# Tuning a minibinder against mouse NFAT activation molecule 1

The target was the Ig-like V-type domain of mouse NFAT activation molecule 1.

Target sequence: LPIMVSLANTDVFFSCRIEDFTRLQRDLPVKLFHTDIHGRRRWEKQINCQHRPGMENHTRDCMVKLSQANTSATGIYYFIVEGEETYQSDGVVILVR

Starting binder: GRRVRIARVRAGAHPTQSAEEQARLSEEEARAFAAELLRILREDPDLSPEGRRNARAMLVAILRSRFPGLPEEEAERRVRARE

Folding the sequences together gives this model.
């Protein structure tokens, strides 16, 4: 998993790119899912992703901002794409110090 | 159907975040986070299987951040051995 370290009380930015060569629809919902250091599921929210014009596959870029993140934002964040099937990313580790 | 392939999430890829704000994890910070995660793995009797996988994944990420050439499978073995 990639890891990112941030200072407390700053904005944290991270992103993913979604590529699907077979069945991804342009407007499939993408959710961000946070699990904390104790493995507890904290929350999820739907995020907006931009379709990348000119790409040969169905590619979308999803940008996330965590405003004024404190130490409780530490954990693993997953991107989940919901369609006919649900797909989940590996995740990104965010450590807020 | 085929799984959605999510490209690697990269720190600092967003244009509004400066590279200087992405601090590297120091040895002391890595040790502190790892100690807390190991304590949770060893001492929390109610830790769910998902919570256990989560804590291990974070430990692997920390270890690989400190030793970038370390293969993921080897990092996983080291984490399991420390539990």
């Amino acid at each position: 998993l990639p890891i990112m370290v941030s200072l407390a009380n700053t904005d944290v930015f991270f992103s993913c790119r979604i590529e699907d060569f077979t069945r991804l629809q342009r407007d499939l919902p993408v959710k961000l899912f946070h699990t904390d250091i104790h493995g507890r599921r904290r929350w999820e929210k739907q995020i907006n992703c931009q379709h990348r014009p000119g790409m040969e596959n169905h590619t979308r870029d999803c940008m996330v901002k965590l405003s004024q993140a404190n130490t409780s934002a530490t954990g693993i964040y997953y991107f989940i794409v919901e369609g006919e099937e649900t797909y989940q990313s590996d995740g990104v580790v965010i450590l807020v110090r | 159907g085929r799984r959605v392939r999510i490209a690697r999430v990269r720190a600092g890829a967003h244009p509004t975040q400066s590279a200087e704000e992405q601090a590297r994890l120091s040895e002391e910070e890595a040790r502190a986070f790892a100690a807390e995660l190991l304590r949770i793995l060893r001492e929390d009797p109610d830790l769910s299987p998902e919570g256990r996988r989560n804590a291990r994944a974070m430990l692997v990420a920390i270890l690989r951040s400190r030793f970038p050439g370390l293969p993921e499978e080897e990092a996983e073995r080291r984490v399991r051995a420390r539990e």

Every structure and binding outcome here was computed, not measured.

## Trial 1: A to E at position 11, I to E at position 62

Binder A11 rested against target M4, while binder I62 grazed target I3 and L95. Per the model, these changes probably lowered affinity, so the starting design remained the running best. The variant could not be placed reliably. Negative charge may have suited these nonpolar neighbours poorly.

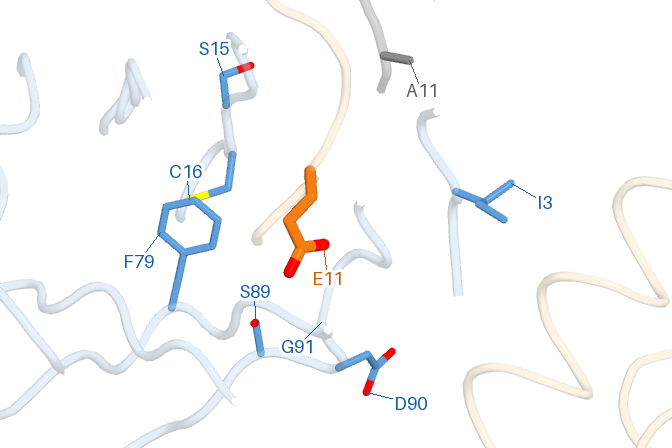
A to E at position 11, overlaid on the earlier pose, with the old side chain gray, the new one orange and target residues including I3, F79 and D90 blue. In every panel, a dashed line is a polar contact in that particular model; the description keeps to bonds found in a majority of the models.

## Trial 2: V to H at position 4, H to F at 14, E to F at 36

Binder V4 touched target D20 and Y87, binder H14 met target F13 and M63, and binder E36 brushed target I37. Predicted binding trailed that of the running best. No dependable pose emerged, though a polar histidine may have served the binder's first strand less well than valine.

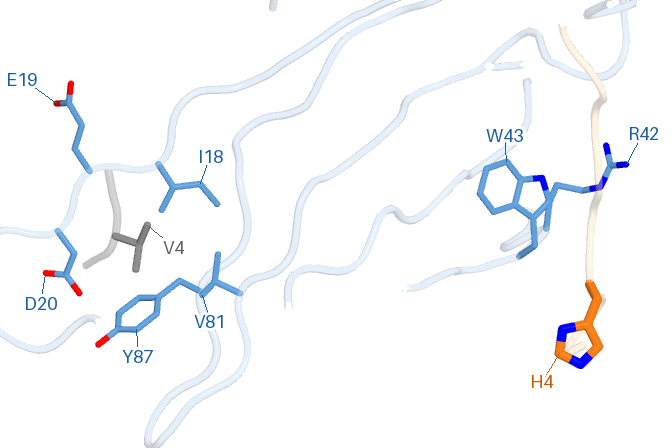
V to H at position 4, overlaid on the earlier pose near target D20, V81 and Y87.

## Trial 3: R to L at position 3, F to R at 33, L to R at 47

Binder R3 and F33 lay against target Y87 and L95 respectively, and binder L47 just reached target H38. The variant's modelled grip was looser than before, and its placement was uncertain. Trading an aromatic ring for a charge beside a target leucine was one plausible cause.

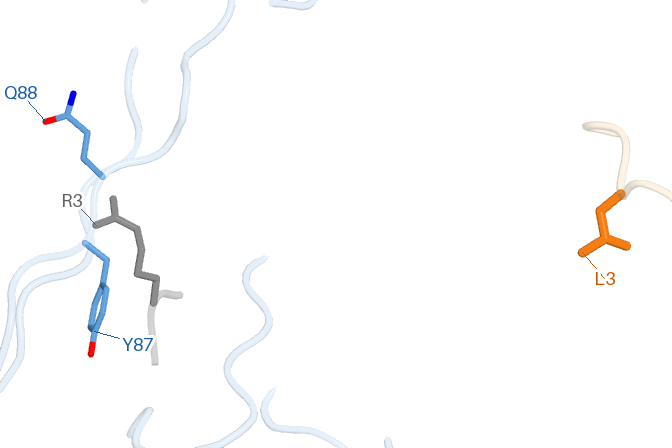
R to L at position 3, overlaid on the earlier pose near target Y87 and Q88.

## Trial 4: R to S at position 2, Q to W at 17, N to L at 54

Binder R2 skimmed target D20 and T22, and binder Q17 touched target F13. Binder N54 hydrogen-bonded to target T35 and Y78 and met G39 and I76. The model suggested that these changes lowered affinity. It gave no trustworthy pose, so the cause stayed open, although leucine could not have made those hydrogen bonds.

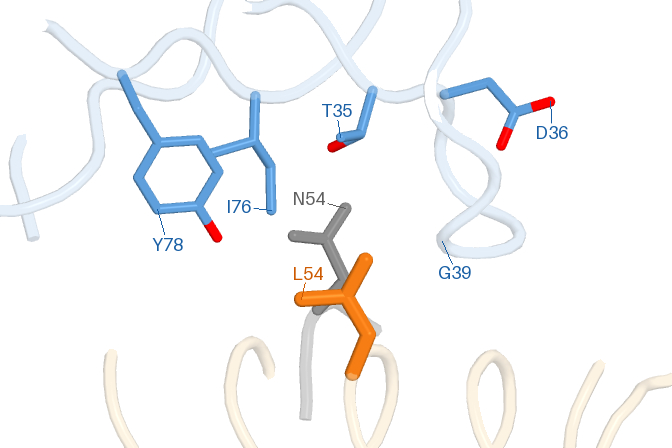
N to L at position 54, with target T35, G39, I76 and Y78.

## Trial 5: R to K at position 2, V to A at 4, L to S at 25

Binder R2 had only glancing contacts, whereas binder V4 sat against target D20 and Y87, and binder L25 against target V5 and L95. Computed binding fell short of the running best, with no convincing pose. Shrinking two hydrophobic side chains may have removed useful packing.

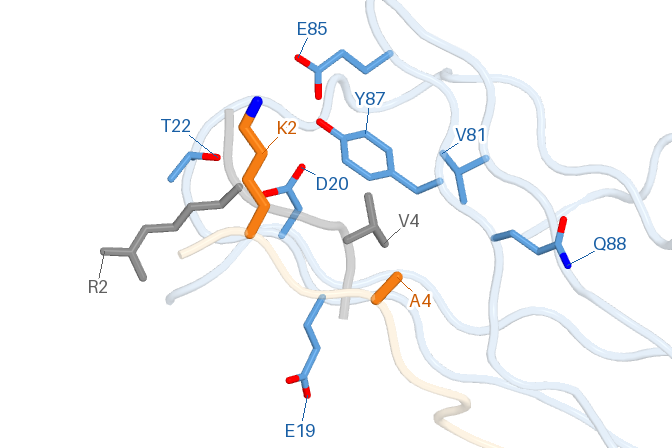
V to A at position 4 and R to K at 2, overlaid on the earlier pose near target D20, T22 and Y87.

## Trial 6: R to A at position 2, P to A at 15, L to R at 37

Binder R2 grazed target D20 and T22, binder P15 brushed target M63, and binder L37 leaned on target I37. The predicted grip was about as tight as before, and the changes were not kept. Binder A2 skimmed target E85 and Y87, while binder A15 had no lasting partner. Binder R37 still met target I37, perhaps because its aliphatic stem could stand in for leucine.

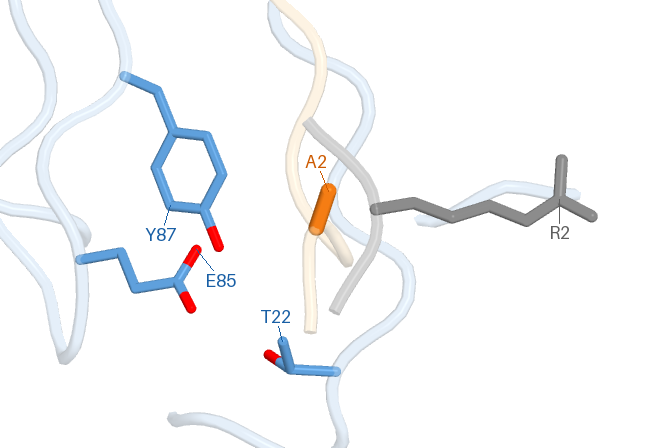
R to A at position 2, with target T22, E85 and Y87.

## Trial 7: G to F at position 12, H to L at 14, Q to W at 17

Binder G12 just reached target M4, binder H14 touched target F13 and M63, and binder Q17 also met target F13. Per the model, affinity probably changed little, so the starting design stayed.

Binder F12 formed a backbone hydrogen bond with target F13 and lay against it and M63. Binder L14 kept target F13, and binder W17 reached target V5, S6 and L7. Losses elsewhere, including binder L25 against target L95, may have cancelled these gains.

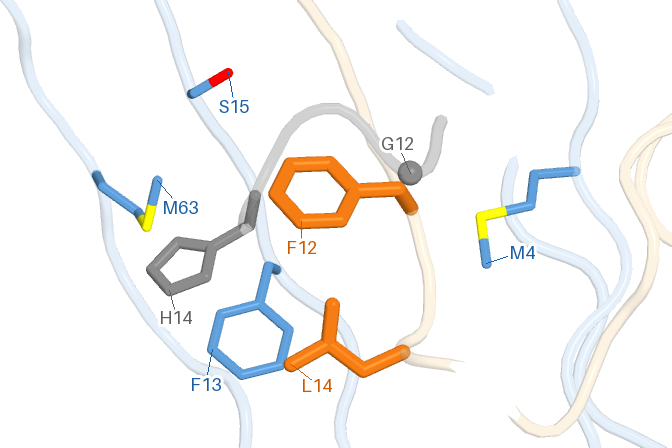
G to F at position 12 and H to L at 14, with target M4, F13 and M63.

## Trial 8: A to K at position 7, E to I at 21, M to H at 58

Binder A7 paired through its backbone with target R17, and binder E21 brushed target V5. Binder M58 nestled among target I37, G75, I76 and V93. Predicted binding trailed the running best, and no reliable pose was found. Histidine may have fitted that greasy patch less well than flexible methionine.

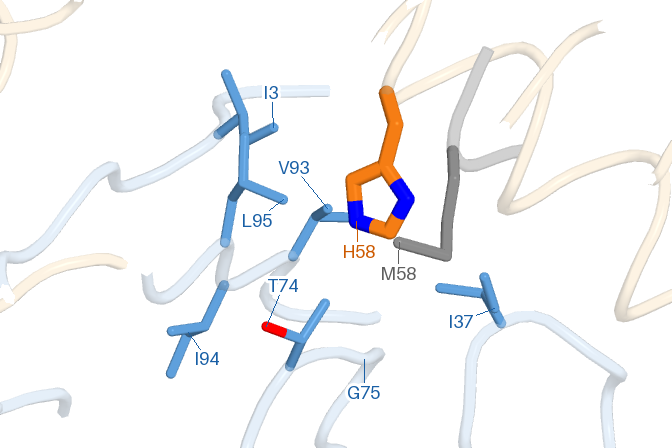
M to H at position 58, with target I37, G75 and V93.

## Trial 9: G to H at position 1, G to Q at 51, A to V at 55

Binder G1 grazed target R23, binder G51 skimmed target H38 and G39, and binder A55 had no consistent contact. The modelled grip was far tighter than before, and this variant became the running best.

Binder Q51 now lay against target G39 and R40, and binder V55 against target H38, while binder H1 found no stable partner. Binder F33 also gained target I3 and T74. The larger side chains on the second helix probably filled space beside the target loop, though none was tested alone.

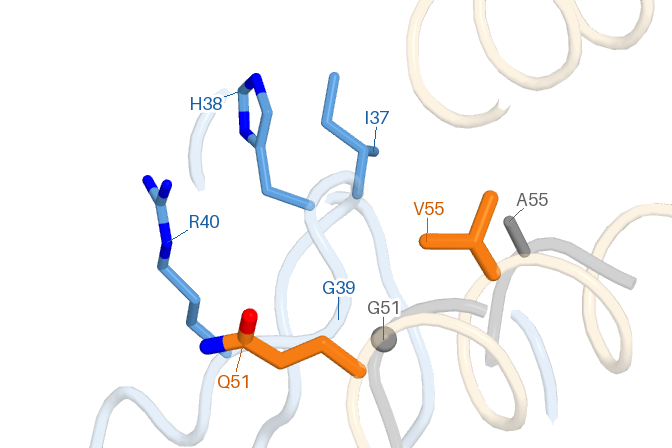
G to Q at position 51 and A to V at 55, with target H38, G39 and R40.

## Trial 10: R to G at position 3, F to I at 33, L to V at 37

Binder F33 spanned target I3, I37, T74 and L95, while binder R3 and L37 lightly touched target Y87 and I37 respectively. According to the model, these changes probably cut affinity sharply. The pose was unresolved, but losing the broad phenyl ring seemed the likeliest cause.

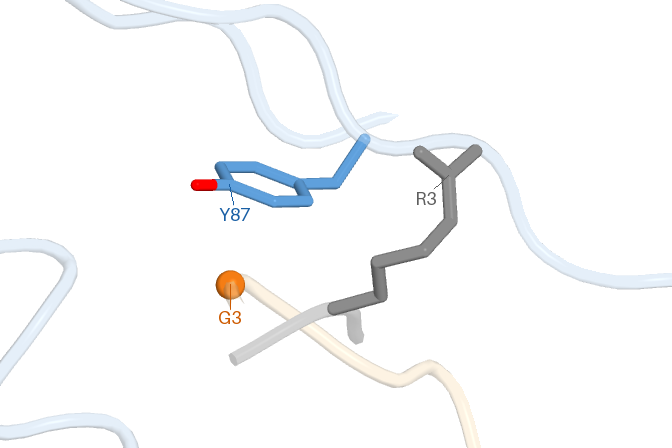
R to G at position 3, overlaid on the earlier pose near target Y87.

## Trial 11: I to Y at position 6, N to V at 54, S to W at 65

Binder I6 contacted target C16, F79 and S89. Binder N54 met target T35 and G39, hydrogen-bonding to the latter's backbone, and binder S65 brushed target I3. Computed binding resembled that of the running best, which stayed in place.

Binder Y6 only grazed target C16 and R17, binder V54 kept target G39 without the hydrogen bond, and binder W65 settled against target I3. New backbone bonding between binder R8 and target S15 may have helped offset the losses.

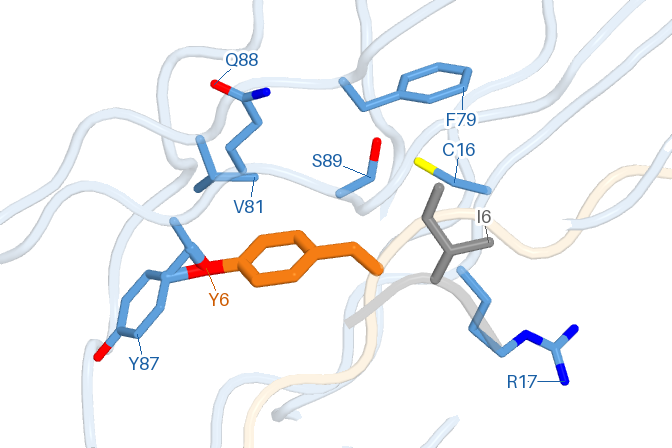
I to Y at position 6, with target C16, R17, F79 and S89.

## Trial 12: V to I at position 4, E to D at position 29

Binder V4 sat among target I18, V81 and Y87, and binder E29 formed a salt bridge with target R97. The predicted grip was tighter than before, and both changes joined the running best.

Binder I4 reached target D20, L28, V81 and Y87. Binder D29 kept the salt bridge and added target L95. Isoleucine's extra carbon may have filled its site better, or the shorter acid may have let the helix sit closer.

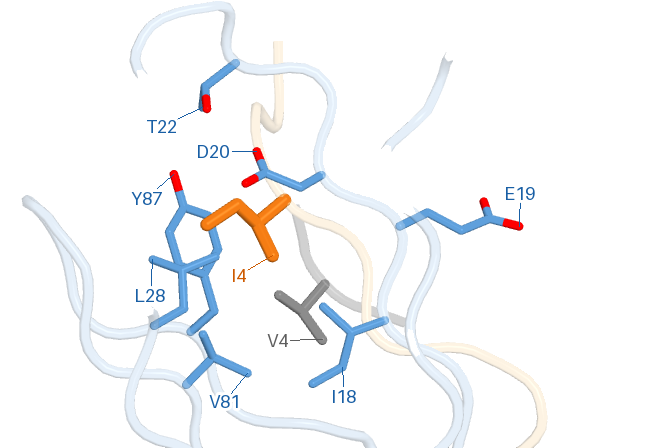
V to I at position 4, with target D20, L28, V81 and Y87.

## Trial 13: F to I at position 33, E to R at position 36

Binder F33 covered target I3, T74, V93 and L95, and binder E36 touched target I37. Per the model, affinity probably fell steeply. Binder R36 still met target I37, but binder I33 retained only target L95. This suggested that isoleucine, although hydrophobic, was too small to span the patch. The charge reversal could also have contributed.

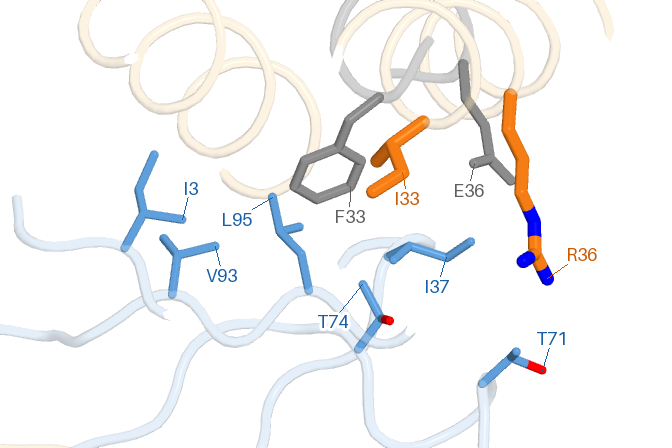
F to I at position 33 and E to R at 36, with target I3, I37, T74, V93 and L95.

## Trial 14: R to F at position 10, F to K at 33, N to T at 54

Binder R10 paired with the backbone of target S15, binder F33 covered the patch around target L95, and binder N54 met target T35 and G39. Modelled binding lagged far behind the running best, with no credible pose. Placing charged lysine on a largely nonpolar surface was a likely contributor.

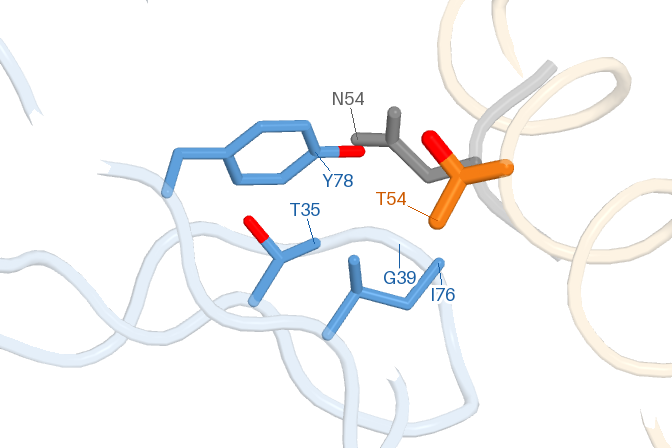
N to T at position 54, with target T35, G39, I76 and Y78.

## Trial 15: A to R at position 11, P to F at 15, S to H at 65

Binder A11 touched target M4, F14 and V92, binder P15 met target F13 and M63, and binder S65 grazed target I3. The computed grip was roughly unchanged, and the variant was not adopted.

The pose shifted, however. Binder F15 lay against target C16, I18 and Y87 through S89, binder R11 brushed target Y87, and binder H65 met target I3. Binder R8 gained a salt bridge to target D90, while binder R3 lost its backbone bond to target F21. One arrangement had apparently replaced a comparable one.

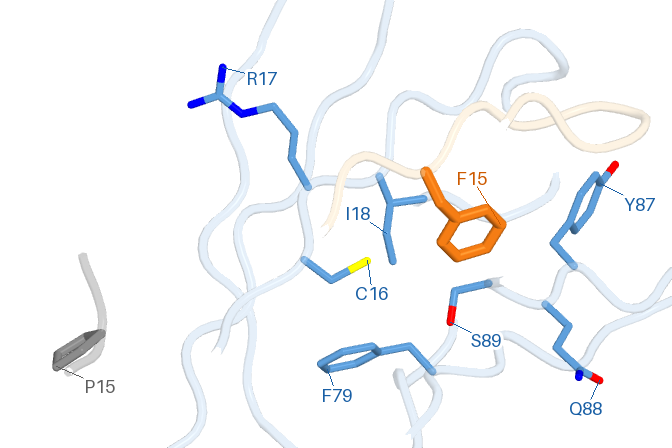
P to F at position 15, with the old binder overlaid on the new pose near target C16, I18 and Y87.

## Trial 16: F to V at position 33, A to W at position 61

Binder F33 lay across target I3, T74, V93 and L95, and binder A61 touched target L1. The model pointed to much lower affinity and could not settle on a pose. Valine may have underfilled the patch, and tryptophan may have crowded its surroundings.

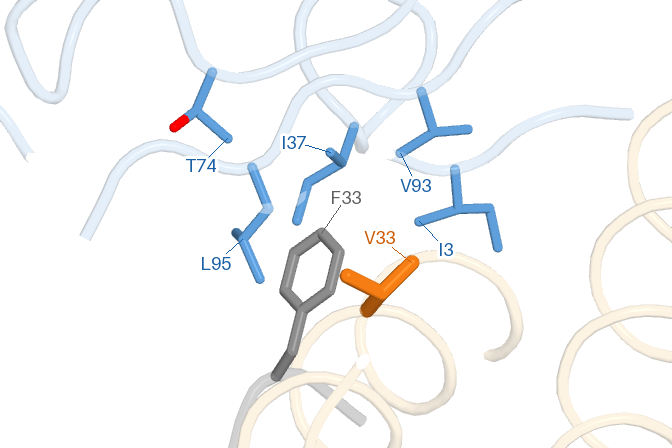
F to V at position 33, with target I3, T74, V93 and L95.

## Trial 17: R to K at position 3, D to E at 29, F to Y at 33

Binder R3 bonded to the backbone of target F21 and touched T22. Binder D29 engaged target L95 and R97, beside the patch under binder F33. Predicted binding fell far below that of the running best.

Binder K3 preserved the arginine's contacts, and binder E29 kept the salt bridge but lost target L95. Binder Y33 hydrogen-bonded to the backbone of target V96, retaining only L95 from the patch. Its hydroxyl may have drawn the ring out of place, though the longer acid could have shared the blame.

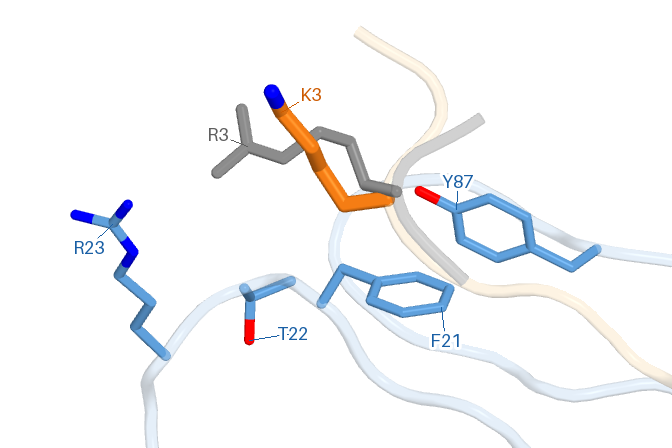
R to K at position 3, with target F21, T22, R23 and Y87.

## Trial 18: A to S at position 7, A to E at 32, M to R at 58

Binder A7 paired with target R17, binder A32 had no persistent contact, and binder M58 covered target I37, G75, I76 and V93. The expected grip was far looser than before.

Binder S7 kept the backbone bond, and binder E32 gained target V5 and a salt bridge to R97. However, binder R58 held only target I76, and binder D29 lost packing against target L95 and R97. The new salt bridge probably could not repay the lost hydrophobic contact.

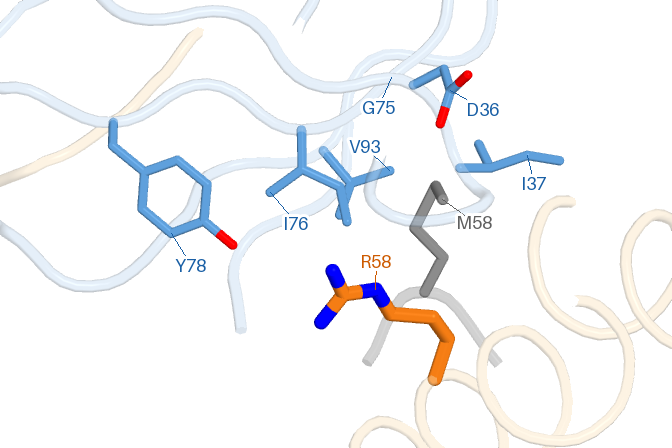
M to R at position 58, with target I37, G75, I76 and V93.

## Trial 19: A to I at position 23, V to H at position 55

Binder A23 skimmed target V5, and binder V55 rested against target H38. Per the model, these changes probably lowered affinity.

Binder I23 reached target V5 and L7, while binder H55 kept target H38 and hydrogen-bonded to the backbone of target I37. Yet binder Q51 and N54 lost packing against target R40 and G39 respectively, so the bulkier histidine may have unsettled its neighbours.

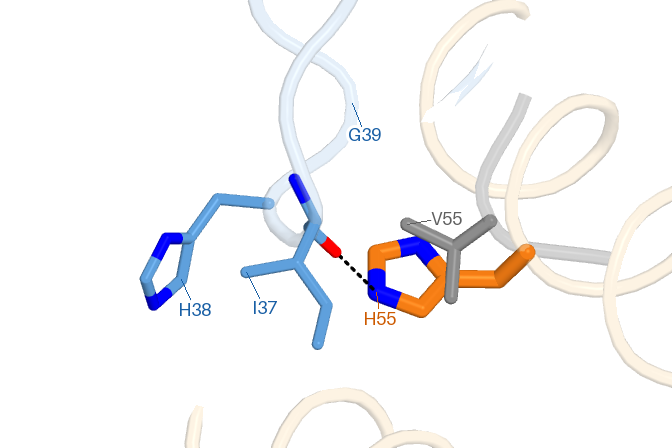
V to H at position 55, with target I37, H38 and G39.

## The overall best design

The best design came from trial 12 and was predicted to bind far better than the start. It carried G to H at position 1, V to I at 4, E to D at 29, G to Q at 51 and A to V at 55.

Final binder: HRRIRIARVRAGAHPTQSAEEQARLSEEDARAFAAELLRILREDPDLSPEQRRNVRAMLVAILRSRFPGLPEEEAERRVRARE

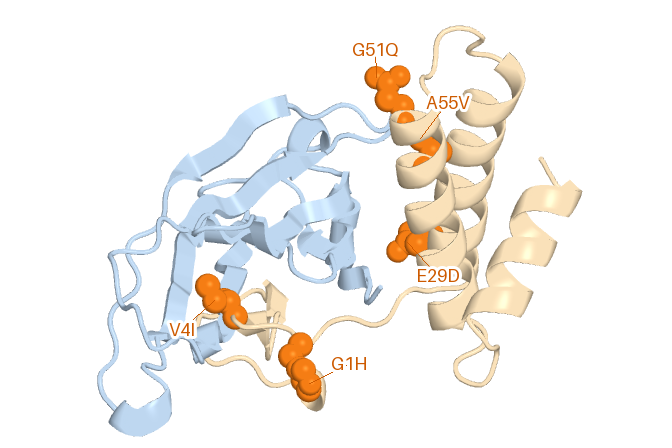
The whole final complex, with the target pale blue, the binder pale orange and side chains that differ from the start as orange spheres.

## What this target wanted from a binder

The predictions favored hydrophobic cover over target I3, I37, I76, V93 and L95, supplied by phenylalanine at binder position 33 and methionine at 58. Every variant replacing either fared worse, though always alongside other changes.

They also favored backbone pairing from binder positions 3, 5, 7, 10 and 12 to target F21, E19, R17, S15 and F13 respectively, with a branched hydrophobe such as isoleucine at binder position 4. Salt bridges joined binder R5 to target E19 and binder D29 to target R97. Against the target loop from H38 to R40, the preferred binder pair was glutamine at 51 and compact valine at 55, while binder N54's hydrogen bond appeared dispensable in one combination.

The predictions argued against smaller, charged or hydroxyl-bearing side chains at binder position 33, histidine or arginine at 58, alanine or histidine at 4, and histidine at 55. Extra contacts elsewhere did not rescue predicted binding when the main hydrophobic packing was lost.